Nanobody designs against an ArsR family transcriptional regulator

The target is an ArsR family transcriptional regulator from Agreia sp. VKM Ac-1783.

Target sequence: MNDEIDRIFHALADATRRDIVRRAITDGHSVTSLAEHYDMSFAAVQKHVQVLERALLVTKERRGREQLVRGRVDTIGRAATLLQAYEQIWAQRALHIDEILAEDTPKEQS

Starting nanobody, numbered sequentially along the chain: EVQLVESGGGLVQPGGSLRLSCAASGRTSSVFIMAWFRQAPGQEREFVAGILLFLDADLYADSVRGRFTNSRDNSKNTLYLQMNSLRAEDTAVYYCAAQSPRRGDYSRSDSSFDYWGQGTLVTVSS

The predicted pose of the binder on its target:
Amino acid sequence: MNDEIDRIFHALADATRRDIVRRAITDGHSVTSLAEHYDMSFAAVQKHVQVLERALLVTKERRGREQLVRGRVDTIGRAATLLQAYEQIWAQRALHIDEILAEDTPKEQS
Amino acid sequence: EVQLVESGGGLVQPGGSLRLSCAASGRTSSVFIMAWFRQAPGQEREFVAGILLFLDADLYADSVRGRFTNSRDNSKNTLYLQMNSLRAEDTAVYYCAAQSPRRGDYSRSDSSFDYWGQGTLVTVSS
């Protein structure tokens, strides 16, 4: 639904959360391990992870007695698909501008 | 449409290093993941390493983690694979591949990749 895509973009609007997702895609991390990379409290990092989890950008995977935060590539793909649609619109506008500037012959569409 | 051209393959001794390059051209803004696959004779093509371009997130197969490293130039149209501590089992043809965004489950399977290069041979032998 639209609610899910809104949560994804809201979650990605924060630089710390983008970095957390990037790290979690590359490798699984505990919240403790993630917190070592940032100048903020464990609780603040945990809240960031919660926002990401609600957006389905990360999941928690039990590995032994630990919980590891892992990034979800398919969720990132949903955001990328939307941005690709916007790029397609822009490409059509650039083609139309070229047709306007080419007064002799319209471009053939195949 | 995206074109991919690999280079940098060759013969190297065990324990040696090699750097592969993959130059992308065409509609590269539509690329979601760029990746390296490899195929040894008689084997299935397997995922080696890649990058999720949206966030610059690196991906590695367990067999190469710690030995192989992705890197990119400032143009972001060229993916490099630095291969260190090479072993005989790394001998294969290495392919660059690219994937557009899609919905559904993601997989590191070669069937999920839309664009492929011609391959570059890496031989690790004494």
């Amino acid at each position: 639904m639209n609610d899910e895509i809104d949560r994804i973009f809201h979650a990605l609007a924060d630089a710390t959360r983008r970095d957390i997702v990037r790290r979690a895609i590359t490798d699984g991390h505990s919240v403790t391990s993630l917190a070592e990379h940032y100048d903020m409290s464990f609780a603040a990092v945990q809240k960031h992870v919660q926002v990401l989890e609600r957006a389905l950008l990360v999941t928690k995977e039990r590995r032994g007695r630990e919980q590891l935060v892992r990034g979800r590539v398919d969720t990132i793909g949903r955001a990328a698909t939307l941005l690709q649609a916007y790029e397609q619109i822009w490409a059509q506008r650039a083609l139309h501008i070229d047709e306007i500037l080419a007064e002799d012959t319209p471009k053939e569409q195949s | 449409e995206v074109q991919l051209v690999e280079s940098g393959g060759g013969l190297v001794q065990p324990g040696g290093s090699l750097r592969l390059s993959c130059a992308a051209s065409g509609r590269t803004s539509s690329v979601f993941i760029m990746a390296w696959f490899r195929q040894a004779p008689g084997q299935e093509r397997e995922f080696v390493a890649g990058i999720l371009l949206f966030l610059d997130a690196d991906l590695y197969a367990d067999s190469v983690r710690g030995r192989f490293t992705n890197s990119r130039d400032n143009s972001k149209n060229t993916l490099y694979l630095q291969m260190n501590s090479l072993r005989a089992e790394d001998t294969a043809v290495y392919y660059c591949a690219a994937q557009s965004p899609r919905r559904g489950d993601y997989s590191r399977s070669d069937s999920s990749f839309d664009y492929w290069g011609q391959g570059t041979l890496v031989t690790v032998s004494s």

All structures and binding effects here are computed with a model, not measured.

1. The change is R103K, in the binder's CDR3, where the arginine has no lasting contact with the target. Predicted affinity is essentially unchanged. The lysine reaches target T81, but this contact seems to add little, and the starting design stays in place.

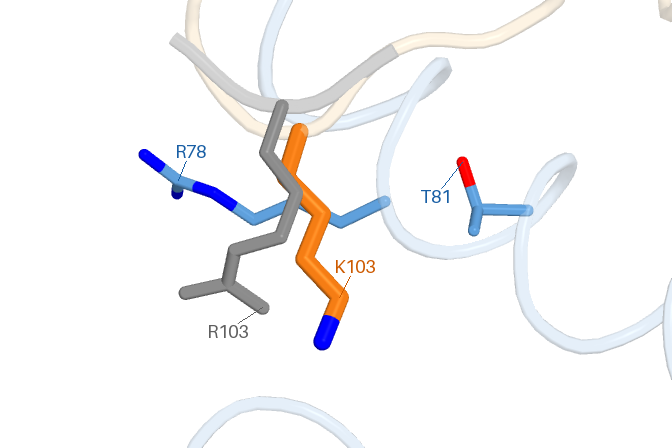
R103K beside target R78 and T81, with the old side chain gray, the new one orange and target residues blue. In every panel, a dashed line is a polar contact in that particular model; some don't hold up in repeat predictions, and the text doesn't count them.

2. Next is L52N+Y106W. Binder L52, in CDR2, rests on target I76, and Y106, in CDR3, lies against target V73, D74 and G77. The modelled interface deteriorates sharply, and the nanobody can no longer be placed reliably. A polar amide may suit the hydrophobic patch poorly, or tryptophan may be too bulky against the helix. Both changes are dropped.

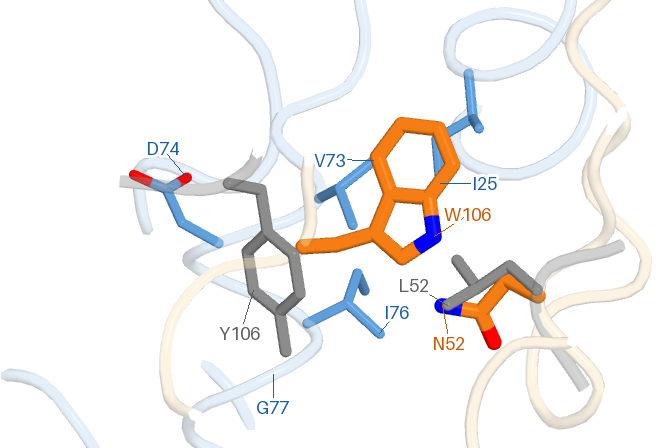
L52N+Y106W laid onto the earlier pose, with target I25, V73, D74, I76 and G77.

3. This design carries S30A+G104S. Binder S30, in CDR1, only grazes target Q84, and G104, in CDR3, is similarly peripheral to target D74. By the model, it is about as likely to bind as the start. The new residues keep the same faint contacts, suggesting that these positions tolerate a swap between small residues. Neither is kept.

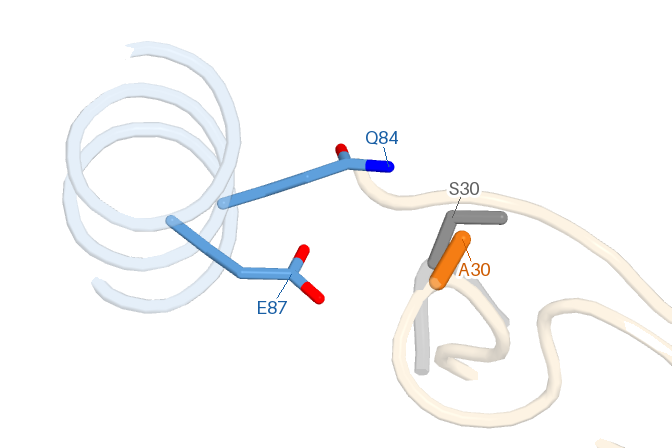
S30A with target Q84 and E87.

4. In I33Y+D58M, the CDR1 isoleucine being replaced brushes target V73, and the CDR2 aspartate hydrogen-bonds to target T26 through its own backbone. Predicted affinity decreases greatly, and the pair is discarded. M58 keeps the backbone bond, while Y33 finds no stable partner. Binder L52 gains target I25 and V73, but binder F32 loses target V73, I76 and G77. The larger tyrosine may be displacing its neighbor F32, though the two changes are not tested apart.

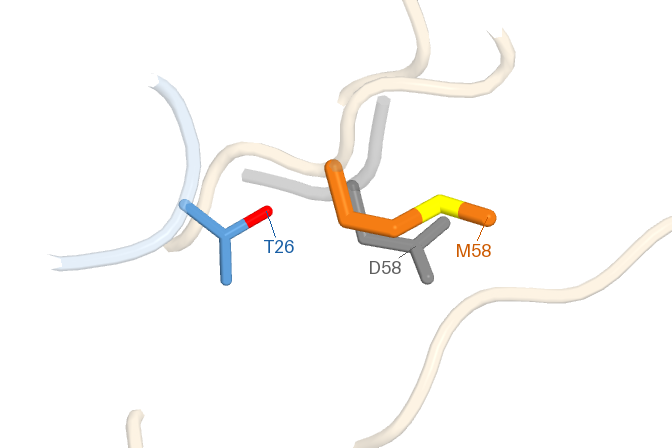
D58M with target T26.

5. The changes are F54L+Y106H. Binder F54, in CDR2, covers target I76, A80 and L83, and Y106 sits against target V73, D74 and G77. The modelled interface improves, making this the best design so far. L54 touches target I76, H106 contacts G77 and forms a backbone hydrogen bond to D74, and binder L52 now reaches target V73. Smaller side chains may let the loops settle more closely, but neither change can be credited alone.

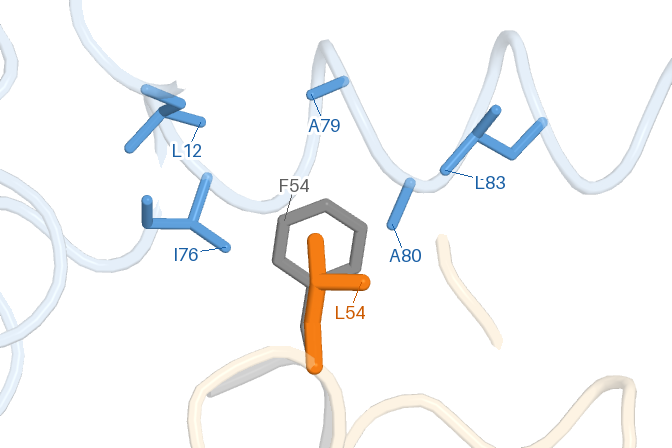
F54L with target L12, I76, A79, A80 and L83.

6. L52F+L55P+D58Q alters CDR2. Binder L52 contacts target V73 and I76, L55 nestles among target R18, V21 and I76, and the D58 backbone bonds to target T26. The result is far less likely to bind, by the model, which finds no convincing arrangement for the complex. Phenylalanine could crowd the patch, and proline both shortens the side chain and restricts the backbone. The cause is unresolved, and none of the three is kept.

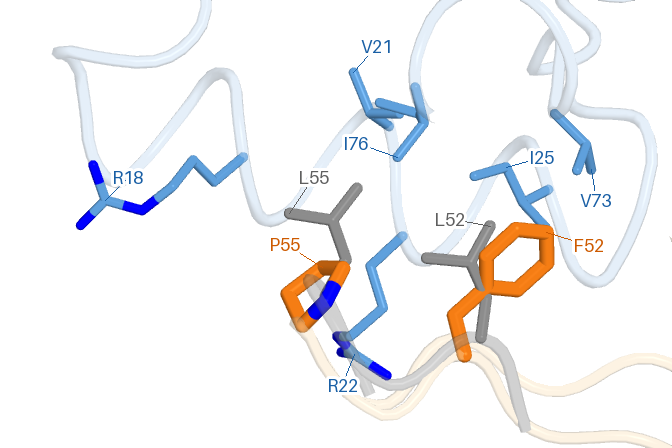
L52F and L55P laid onto the earlier pose, with target R18, V21, R22, I25, V73 and I76.

7. The single change R27T replaces a CDR1 arginine that lightly touches target Q84, E87 and Q88. Predicted affinity decreases steeply, and the binding position becomes uncertain. Such faint contacts do not explain the loss. The arginine may offer a useful positive charge near target E87 or help shape its loop, and it is retained.

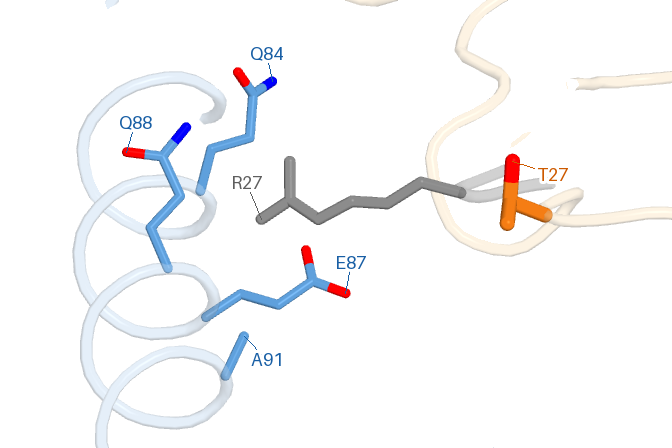
R27T with target Q84, E87, Q88 and A91.

8. This design combines F32V+R103L+H106F. Binder F32 spans target V73, I76, G77 and A80, R103 has no persistent partner, and H106 contacts target G77 and makes a backbone bond to D74. The modelled interface deteriorates severely, leaving no trustworthy pose, and the set is dropped. Valine probably cannot cover the surface that the F32 ring does, although the CDR3 changes may contribute.

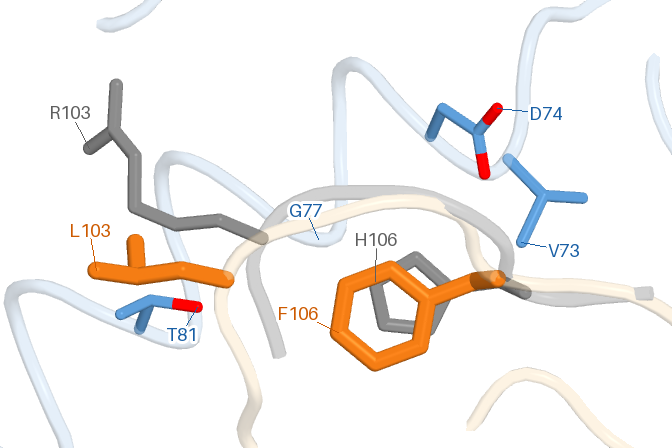
R103L and H106F laid onto the earlier pose, with target V73, D74, G77 and T81.

9. P101L+H106F changes CDR3, where P101 sits on target A80, T81 and Q84, and H106 meets target D74 and G77. Predicted affinity decreases. L101 keeps target A80 and Q84 but loses T81, and F106 keeps G77 without the bond to D74. Either loss could account for the decline, and design 5 remains the best so far.

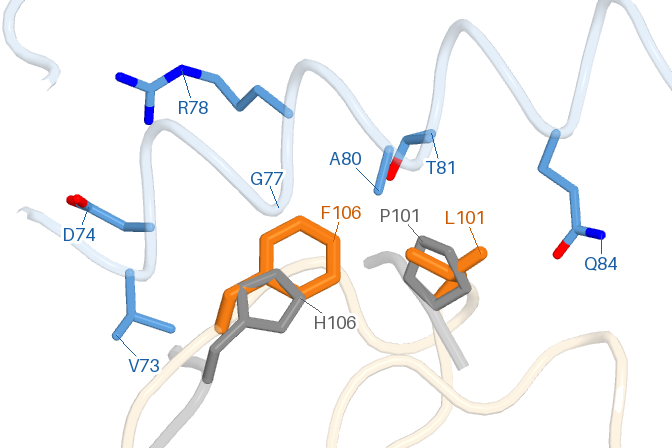
P101L+H106F with target V73, D74, G77, R78, A80, T81 and Q84.

10. P101F alone puts an aromatic ring in place of the proline that lies on target A80, T81 and Q84. By the model, the nanobody is much less likely to bind, and its placement is unreliable. Compact, rigid proline probably both fits this helix face and holds CDR3 in shape, so a larger hydrophobic side chain is no substitute. P101 stays.

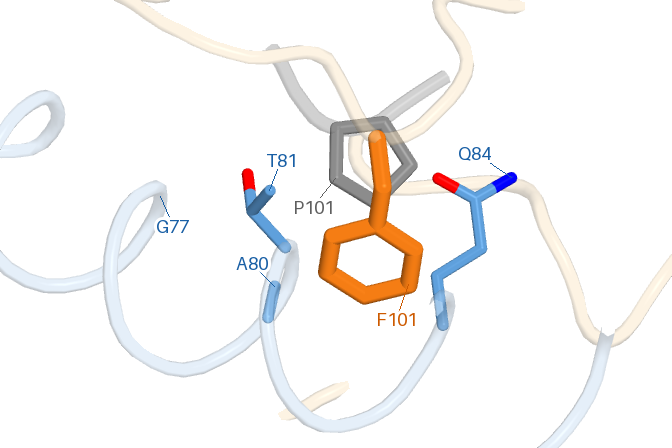
P101F laid onto the earlier pose, with target G77, A80, T81 and Q84.

11. L52I swaps the CDR2 leucine touching target V73 and I76 for its isomer. Predicted affinity increases, and this becomes the best design so far. I52 keeps target V73 and trades I76 for I25. Binder L59 and framework Y60 gain contacts with target I25 and T26 respectively, while framework R65 loses a salt bridge to target D27. Branching closer to the backbone seems to fit the space between the two target helices better, at no change in size.

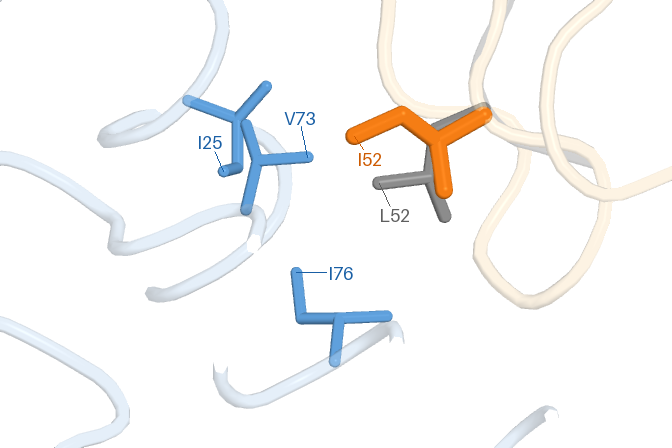
L52I with target I25, V73 and I76.

12. The next pair is L55F+H106Y. Binder L55 contacts target R18, V21 and I76, and H106 lies against target V73 and G77 with a backbone bond to D74. The modelled interface deteriorates markedly, and the pair is set aside. F55 adds target L12 and R22, and binder R65 regains its salt bridge, but binder L54 loses target I76, A80 and L83. Y106 touches target V73, D74 and G77 without the backbone bond. The larger ring at 55 may gain its contacts by pushing L54 away.

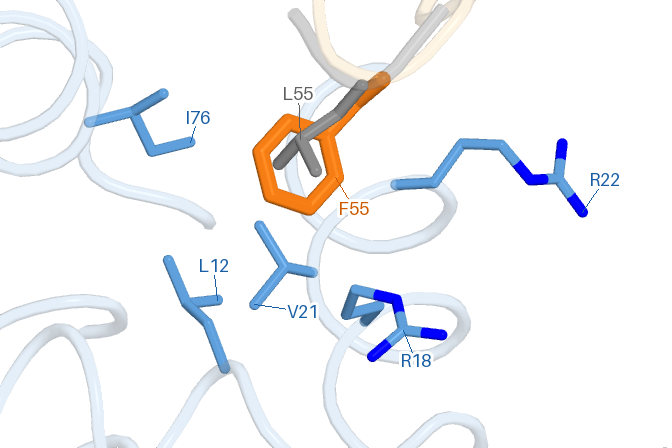
L55F with target L12, R18, V21, R22 and I76.

13. This design is V31T+R102L+H106Y. Binder V31, in CDR1, has no regular target contact, R102 skims target T81, and H106 meets target V73, D74 and G77. It is more likely to bind, by the model, and becomes the best design so far. T31 remains out of contact, and L102 rests on target Q84. Y106 lies along target D74, G77 and R78, hydrogen-bonding to T81 and the G77 backbone, while binder D105 is no longer close to the like charge of target D74. Tyrosine lacks these bonds in the start and in design 12, so the gain may reflect a reseated CDR3 more than any one change.

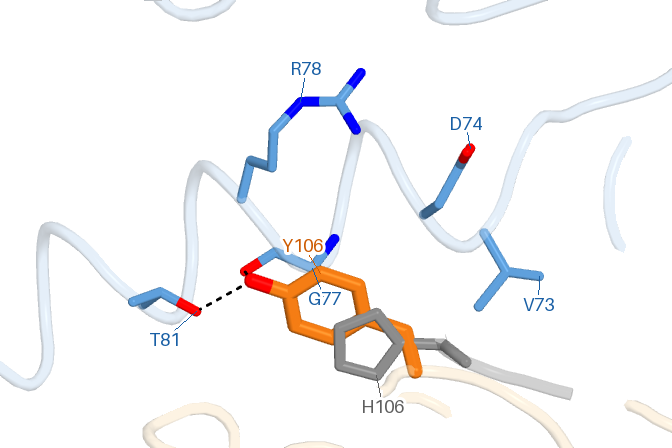
H106Y with target V73, D74, G77, R78 and T81.

14. L59W+P101S replaces the CDR2 leucine on target I25 and the proline that contacts target A80, T81 and Q84, now with a backbone hydrogen bond to T81. A large decrease in predicted affinity follows, with no dependable pose. Serine may loosen CDR3 and give up nonpolar contact, and tryptophan may not fit beside target I25. Neither is carried forward.

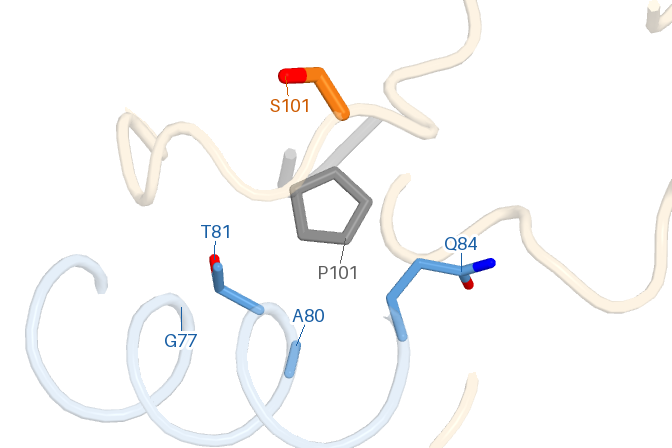
P101S laid onto the earlier pose, with target G77, A80, T81 and Q84.

15. L55P+D58P places prolines in CDR2, where L55 contacts target R18, V21 and I76 and the D58 backbone bonds to target T26. The modelled interface deteriorates drastically, with no well-defined complex, and both changes are dropped. Proline has no backbone NH and little freedom to turn, so it may distort the loop. Design 6 also contains L55P and fares similarly, but neither design isolates it.

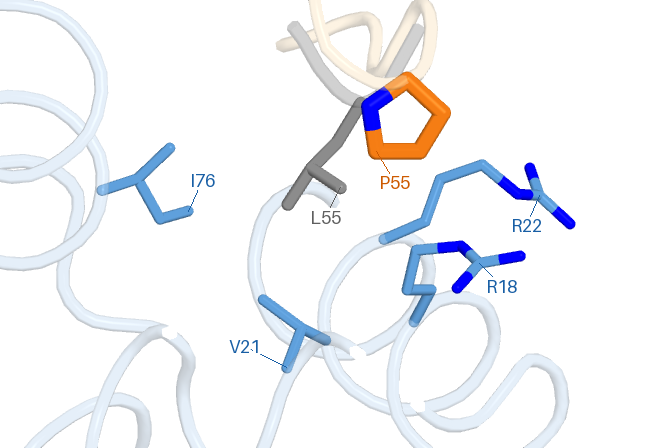
L55P laid onto the earlier pose, with target R18, V21, R22 and I76.

16. In P101L+Y106D, the outgoing proline touches target A80, T81 and Q84, and the tyrosine lies on target D74, G77 and R78 with bonds to G77 and T81. Predicted affinity decreases substantially, and the pair is not kept. L101 again loses target T81, D106 touches only V73, and binder L102 leaves Q84. A new backbone bond from binder L55 to target R22 does not compensate. Aspartate is probably too short to replace tyrosine and may be repelled by target D74.

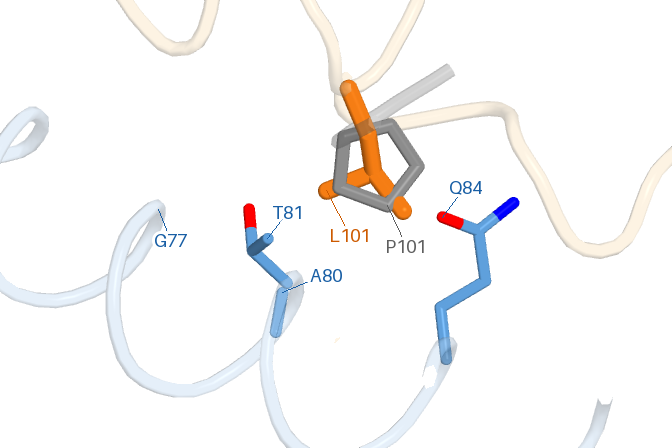
P101L with target G77, A80, T81 and Q84.

17. Y106T alone replaces the tyrosine that contacts target D74, G77 and R78 and hydrogen-bonds to G77 and T81. The design is less likely to bind, by the model, and Y106 is retained. T106 touches only target D74, and binder P101 loses its side-on contact with target T81. Threonine has a hydroxyl too, but apparently lacks the reach and flat surface needed here.

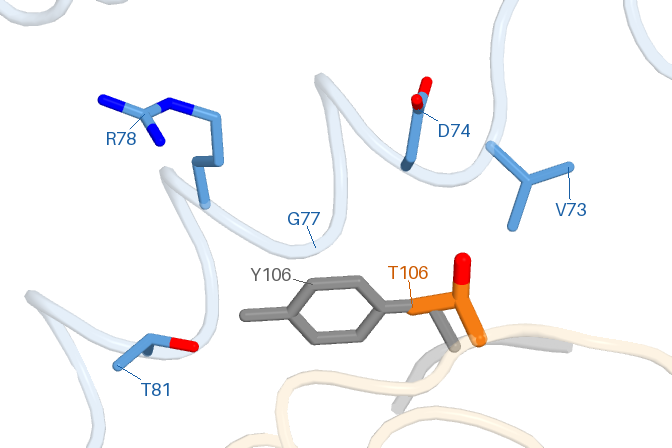
Y106T with target V73, D74, G77, R78 and T81.

The best overall is design 13, which carries V31T+L52I+F54L+R102L, with position 106 back at its original tyrosine. Its modelled interface is confidently placed and greatly improved over the start.

Final sequence: EVQLVESGGGLVQPGGSLRLSCAASGRTSSTFIMAWFRQAPGQEREFVAGIILLLDADLYADSVRGRFTNSRDNSKNTLYLQMNSLRAEDTAVYYCAAQSPLRGDYSRSDSSFDYWGQGTLVTVSS

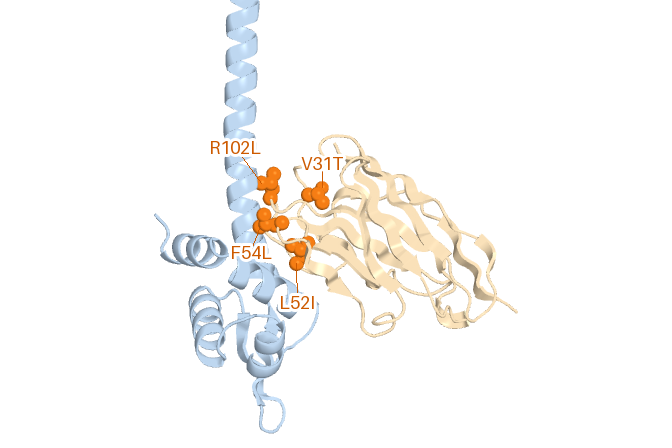
The whole final complex, with the target pale blue, the binder pale orange and side chains that differ from the start as orange spheres.

For this target, the predictions favor close-fitting hydrophobic side chains on the helical surface formed by its V21, I25, V73, I76, G77, A80 and L83. The binder's aromatic F32 covers target V73, I76, G77 and A80. CDR2 does best with medium aliphatic residues: I52 on target I25 and V73, L54 on A80 and L83, L55 on R18, V21 and I76, and L59 on I25. In CDR3, the model prefers compact P101 against target A80, T81 and Q84, and Y106, whose ring and hydroxyl suit the stretch from target D74 to T81. Binder L102 adds contact with target Q84, though its own contribution is not isolated.

Polar contacts line the edges. Binder S29 bonds to target E87, and the D58 backbone and R65 bond to target T26. The predictions also favor keeping binder R27 despite its light contacts, whereas conservative changes at 30, 103 and 104 make little difference. They weigh against replacing P101 or putting a short side chain at 106. On the weaker evidence of combined changes, they also disfavor shrinking F32, prolines in CDR2, a polar residue at 52, and aromatic bulk at 33, 52, 55 or 59.